Designing a minibinder against a DUF7673 domain-containing protein

The binder covered a mostly helical surface of this DUF7673 domain-containing protein, where the N-terminal helix and a stretch near the C-terminus presented nonpolar side chains among charged ones.

Target sequence: MDEETKIALARLVALASEDTSGSRVAANFLLAWWNAAELGGFDPTEMWLLDELAVRDLLQVASFIGRNNVYPDALIGREAILGLIARWRGRVTAD

Starting binder, 65 residues: NFDFEEAKKVILEFVKNHSPEERRAFAFEAEREFYQKSLTGELSSEEFAELFFYMIELQEYYNNQ

Here is the predicted structure of the unmutated complex.
């Protein structure tokens, strides 16, 4: 993973850990990347709630996703994903 | 005034001495702190990303011990 994508992904995850509407949008994107079928897809019009820097970070990560068949837990670890689920989805149903 | 090397030492010591649940809680709070410092210029974007992925790597290593 290139340096610019590392920076963008780190900032996007940090944004998702805040409590703003932009934080919810960042989390929706990350969780859709991990498992849209279980956690919901990403609505691109939600990017209207992000400031310009967050949009650029999201688009940098999206470009990486389009070029690489890897899930986010391989990049930021399973614990980070579970934390986002707990924060923004509550308990994930195993069923 | 931010001491990057001290931050790495604190992270390592915390991860080695706490449970996976405690590590996750610590990582979320540290992430928020480092992010805020990057916004004020106390950390560069590169330093922030380095600390972020350092925490991830340590958690993965020690969670799988």
């Amino acid at each position: 993973m290139d340096e610019e994508t590392k920076i963008a992904l780190a900032r996007l995850v940090a944004l998702a850990s805040e409590d703003t509407s932009g934080s919810r949008v960042a989390a929706n994107f990350l969780l859709a990347w991990w498992n849209a079928a279980e956690l919901g897809g990403f609505d691109p019009t939600e990017m209207w709630l992000l400031d310009e820097l967050a949009v650029r970070d999201l688009l940098q990560v999206a470009s990486f996703i389009g070029r690489n068949n890897v899930y986010p837990d391989a990049l930021i670890g399973r614990e980070a994903i579970l934390g986002l689920i707990a924060r923004w989805r509550g308990r994930v149903t195993a069923d | 005034n931010f001491d990057f090397e001290e931050a790495k030492k604190v992270i390592l010591e915390f991860v080695k001495n706490h449970s996976p649940e405690e590590r996750r809680a610590f990582a979320f709070e540290a992430e928020r702190e480092f992010y805020q410092k990057s916004l004020t210029g106390e950390l560069s974007s590169e330093e922030f990303a380095e600390l972020f992925f350092y925490m991830i790597e340590l958690q993965e290593y020690y969670n799988n011990q």

The binder met this surface with its second and third helices. All structures and binding effects here came from computation, and none was measured in an experiment. Each design was made from the best one so far, called the working design.

1. A49→S changed a helix 3 alanine that rested against target I7. Relative to the starting binder, it seemed to disfavor complex formation in the prediction. Serine kept the contact, so the likely cost was putting a hydroxyl against a nonpolar side chain.

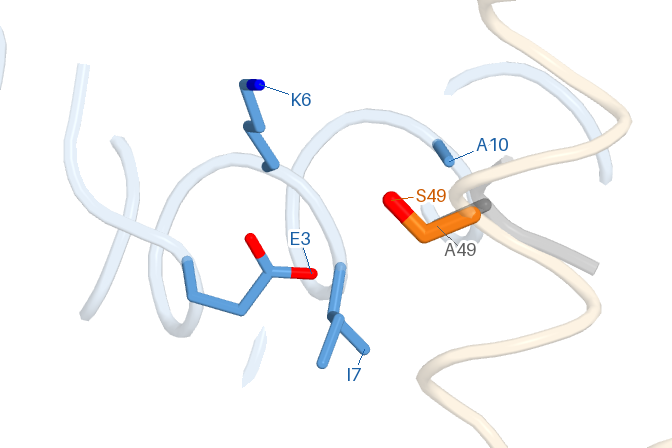
A49→S, with the old side chain gray, the new one orange, and target E3, K6, I7 and A10 blue. Here and below, any dashes link polar atoms that lie close in one sampled model; only those that persist from model to model count as bonds in the text.

2. R24→Y/F48→Y replaced a helix 2 arginine salt-bridged to target E79 and a helix 3 phenylalanine lying on target A10, R11 and A14. Here the pair sharply lowered predicted binding. Y24 touched target E79 and L82 without the charge pairing, while Y48 hydrogen-bonded to the A10 backbone and left R11. Binder R32 also lost its salt bridge to target E18. Either mutation could have been responsible.

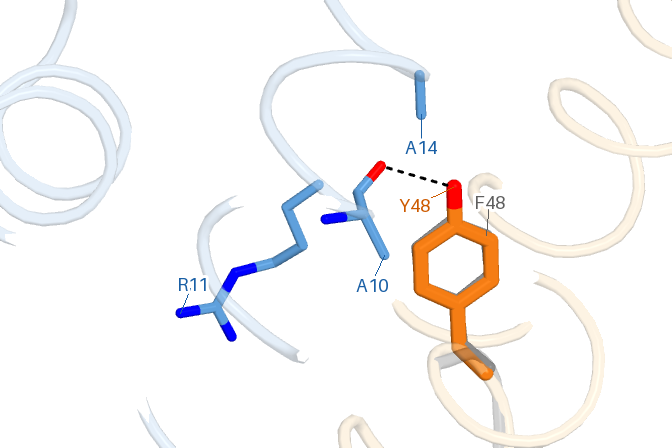
F48→Y beside target A10, R11 and A14.

3. F52→V shrank a helix 3 residue that spanned target A10, V13 and I76. For modelled binding, it was very harmful. No reliable bound arrangement emerged, perhaps because valine was too short to bridge the two target segments.

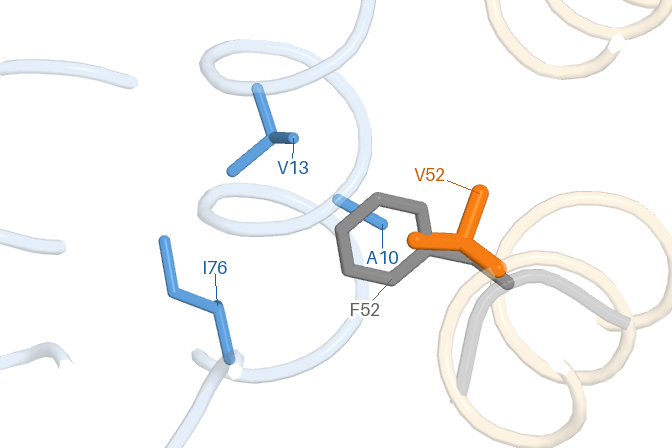
F52→V with target A10, V13 and I76.

4. E46→I/E60→L replaced two helix 3 glutamates, the first against target I7 and the second grazing target G77 and R78. Versus the working design, predicted binding was far weaker. The binder could not be placed with confidence, leaving no contacts to explain the result or separate the mutations.

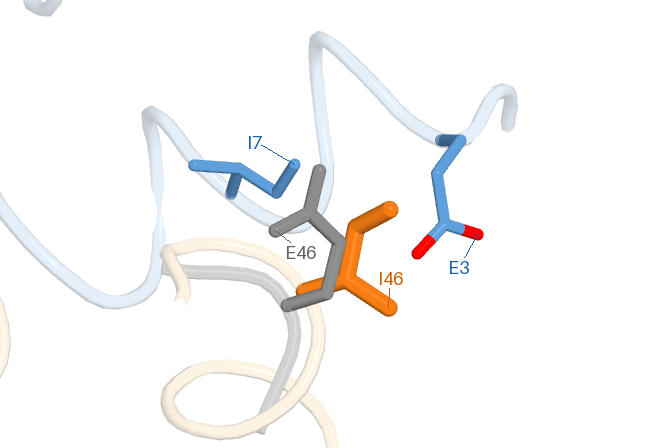
E46→I near target E3 and I7.

5. F52→I put a branched aliphatic side chain where the ring met target A10, V13 and I76. The prediction placed it far below the working design. I52 retained only A10, and amid other shifts binder S45 lost its hydrogen bond to target R11. Hydrophobicity apparently could not substitute for the ring's reach and shape.

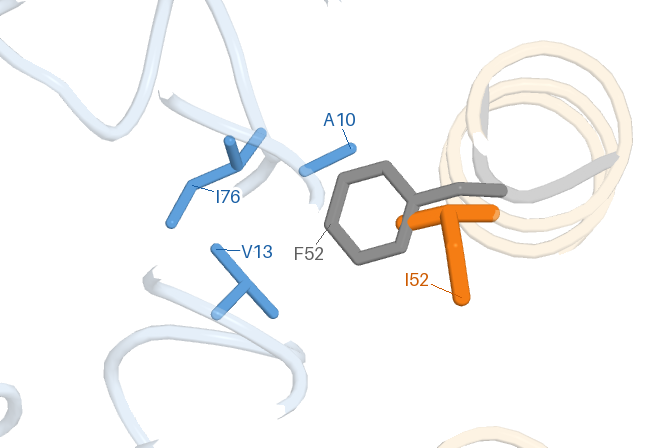
F52→I with target A10, V13 and I76.

6. F53→M exchanged the helix 3 ring that lay against target M1, K6 and I76. Relative to the working design, it was predicted to strongly disfavor complex formation. The model settled on no trustworthy complex, which suggested that a flexible chain was a poor replacement for the broad ring.

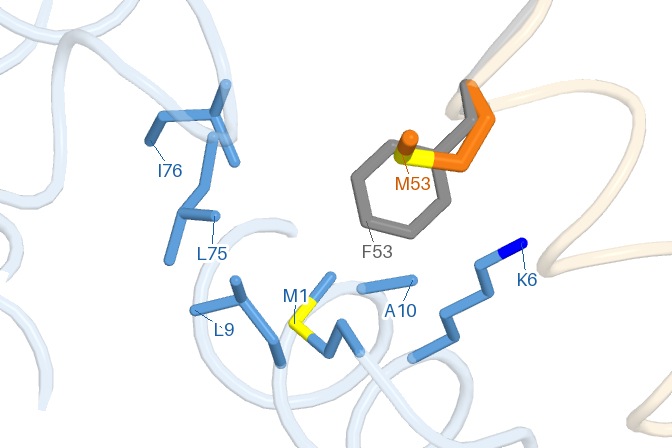
F53→M overlaid on the earlier pose, with target residues including M1, K6 and I76.

7. S45→E/I56→A altered a helix 3 serine hydrogen-bonded to target R11 and an isoleucine on the same helix touching target I76. Here the pair raised predicted binding and became the working design. E45 formed a salt bridge with R11 and leaned on target I7, while A56 still reached I76. The new charge pair was a plausible cause, though neither mutation was tested alone.

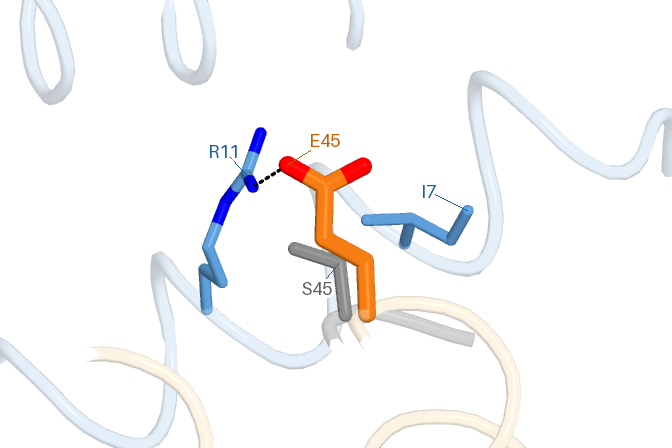
S45→E beside target I7 and R11.

8. F52→M swapped the ring on target A10, V13 and I76 for a long, flexible side chain. For computed binding, it was harmful. M52 kept A10 and V13 and added target A14, but lost I76, and the binder's R32 salt bridge also went. Methionine's length may explain why the penalty was milder than for valine or isoleucine, although the working design had since changed.

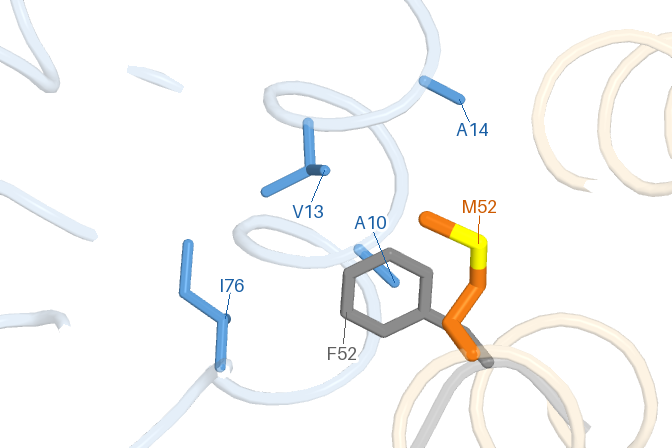
F52→M among target A10, V13, A14 and I76.

9. E31→K/E45→K reversed two charges, one on helix 2 against target A14 and the other touching target I7 and paired with R11. Against the working design, modelled binding was much weaker. No dependable pose was found. Repulsion between K45 and target R11 was a reasonable suspect, but K31 could also have contributed.

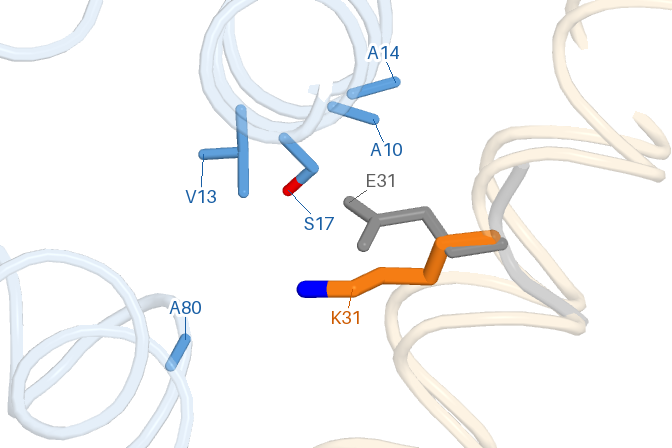
E31→K overlaid on the earlier pose, with target residues including V13, A14 and S17.

10. R24→Y/Y35→W changed the arginine paired with target E79 and a helix 2 tyrosine resting on target A14. The calculation put the pair far below the working design. The bound geometry was uncertain, so the loss of positive charge and the bulk of tryptophan both remained possible causes.

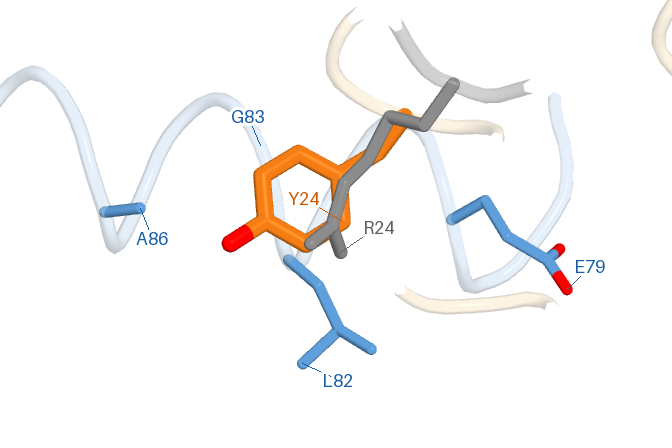
R24→Y near target E79, L82, G83 and A86.

11. E46→Q/F48→P replaced the glutamate on target I7 and the ring on target A10 and R11. Compared with the working design, the pair seemed to strongly disfavor the modelled complex. No convincing placement resulted. Proline removed the ring and lacks a backbone NH, so it may have disturbed helix 3, but its effect was not isolated.

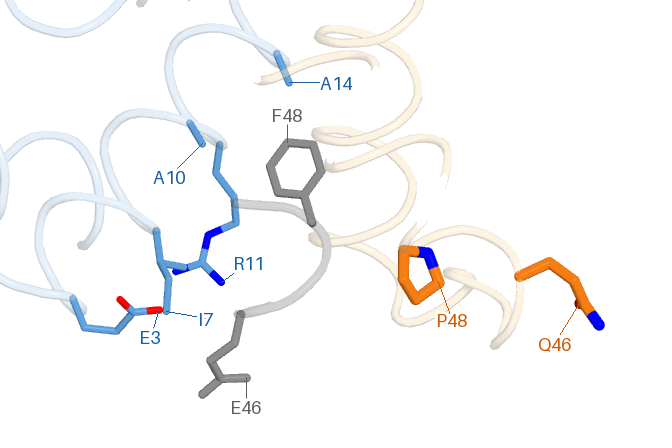
E46→Q/F48→P overlaid on the earlier pose, with target E3, I7, A10, R11 and A14.

12. F53→N put a small amide where the ring touched target M1, K6 and I76. Here the mutation greatly lowered predicted binding. As with methionine, the pose was unresolved, consistent with this position needing a large, flat, nonpolar side chain.

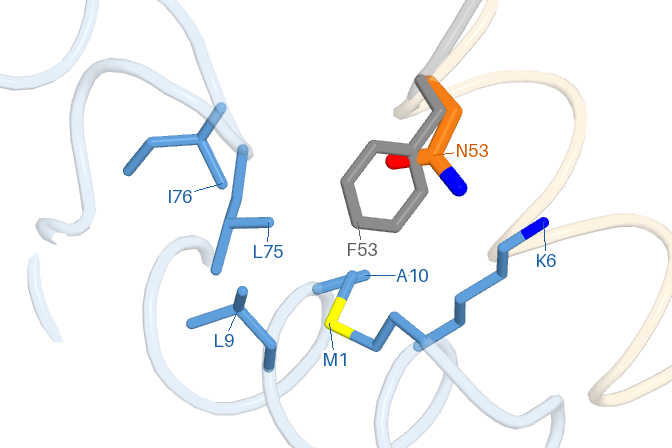
F53→N overlaid on the earlier pose, with target residues including M1, K6, L9 and I76.

13. Y35→R introduced a positive charge in place of the tyrosine on target A14. For predicted binding, it was very harmful. R35 touched target A14 and L15 and salt-bridged to E18, but binder R32 lost its own bridge to E18. The design may simply have traded one charge pair for another while giving up an aromatic ring.

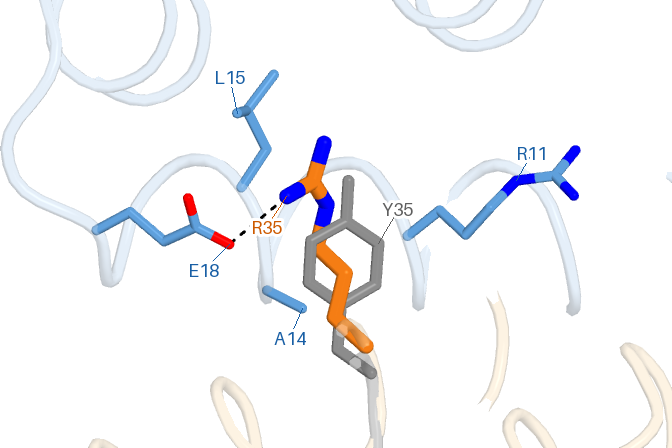
Y35→R beside target R11, A14, L15 and E18.

14. A27→V enlarged a helix 2 alanine that had no consistent contact with the target. Versus the working design, computed binding was stronger, and the mutation was carried forward. Valine made no lasting contact either, so the interface did not explain the gain. Better packing within the binder was one possibility.

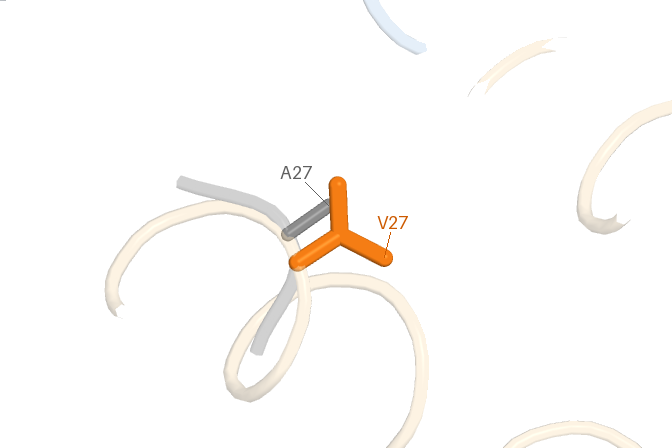
A27→V, with no target residue close enough to be drawn.

15. F28→L trimmed a helix 2 residue that only brushed target S17. The prediction placed it above the working design, which it replaced. Leucine also just grazed S17, but binder F48 regained target A14. Binder R32 exchanged its salt bridge to target E18 for a hydrogen bond to the S17 backbone, coming near the like-charged target R87. The benefit was probably indirect.

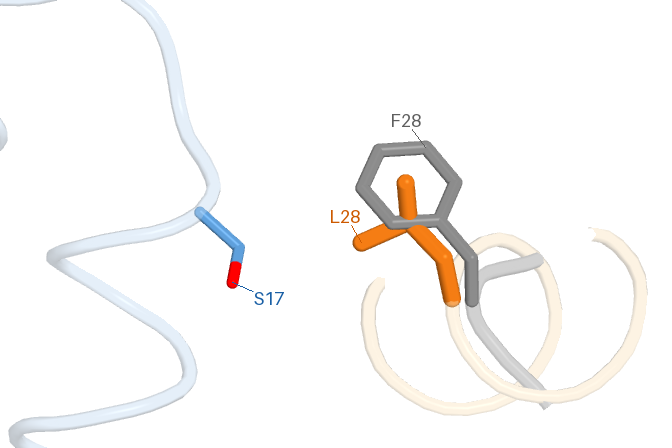
F28→L near target S17.

16. R24→A/Q59→M changed residues on helices 2 and 3 that both touched target E79, the arginine also forming a salt bridge. Relative to the working design, the pair was predicted to strongly disfavor complex formation. Both new side chains still met E79, but the bridge was gone and binder E60 no longer rested on target G77. Lost charge pairing was a likely cause, though R24 was never mutated alone.

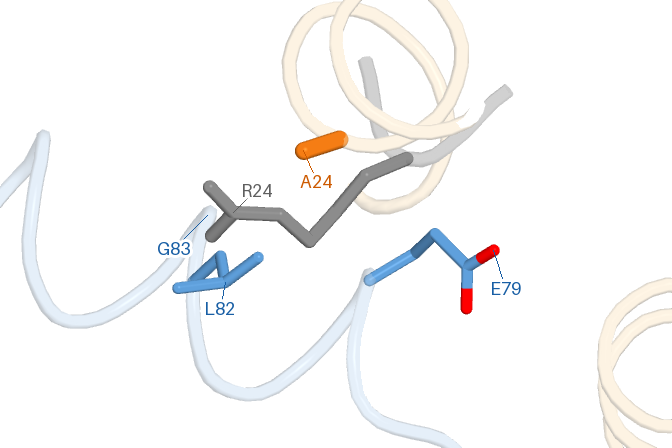
R24→A with target E79, L82 and G83, the old binder overlaid on the new pose.

17. R32→V replaced the helix 2 arginine that hydrogen-bonded to the target S17 backbone and sat near target R87. Here the mutation lowered predicted binding. V32 lay against target S17 and E18, binder Q36 gained a hydrogen bond to E18, and binder F48 lost target A14. Relieving the charge repulsion apparently did not repay the lost backbone bond and packing.

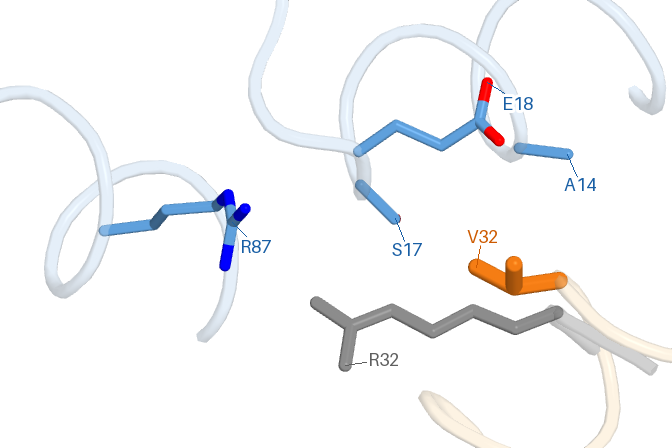
R32→V among target A14, S17, E18 and R87.

The best overall was design 15, which carried A27→V/F28→L/S45→E/I56→A. It was predicted to bind far better than the starting binder, with a confidently modelled interface.

Final sequence: NFDFEEAKKVILEFVKNHSPEERRAFVLEAEREFYQKSLTGELSEEEFAELFFYMAELQEYYNNQ

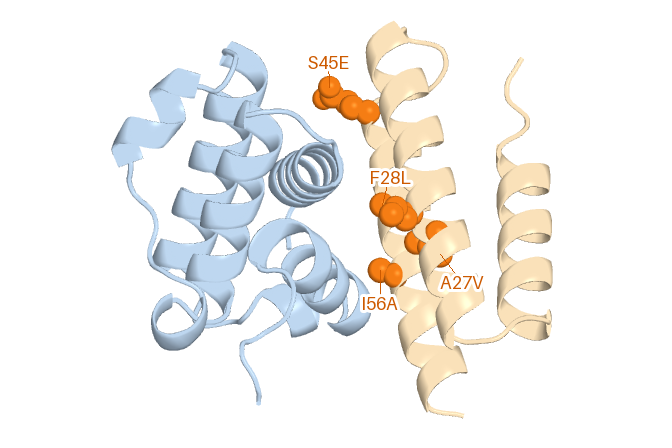
The final complex, with the target pale blue, the binder pale orange, and side chains that differ from the start as orange spheres.

For this target, the predictions favored an aromatic core on binder helix 3, with F52 across target A10, V13 and I76, and F53 against target M1, K6, L9 and I76. Every replacement tried at either position fared worse. Alanine suited position 49, facing target I7, better than serine did. Binder F48 covered target A10, R11 and A14, although it was only changed in paired mutations.

Around that core, the favored binder had complementary charges, R24 for target E79 and E45 for target R11, again on evidence from pairs. Tyrosine was preferred to arginine at 35, and arginine to valine at 32. Valine at 27 and leucine at 28 improved predicted binding with little or no target contact, and alanine was accommodated at 56. The predictions argued against removing the core rings, adding polarity at the nonpolar contacts of positions 49 and 53, and, less certainly, breaking the charge pairs with target E79 and R11 or putting proline in helix 3.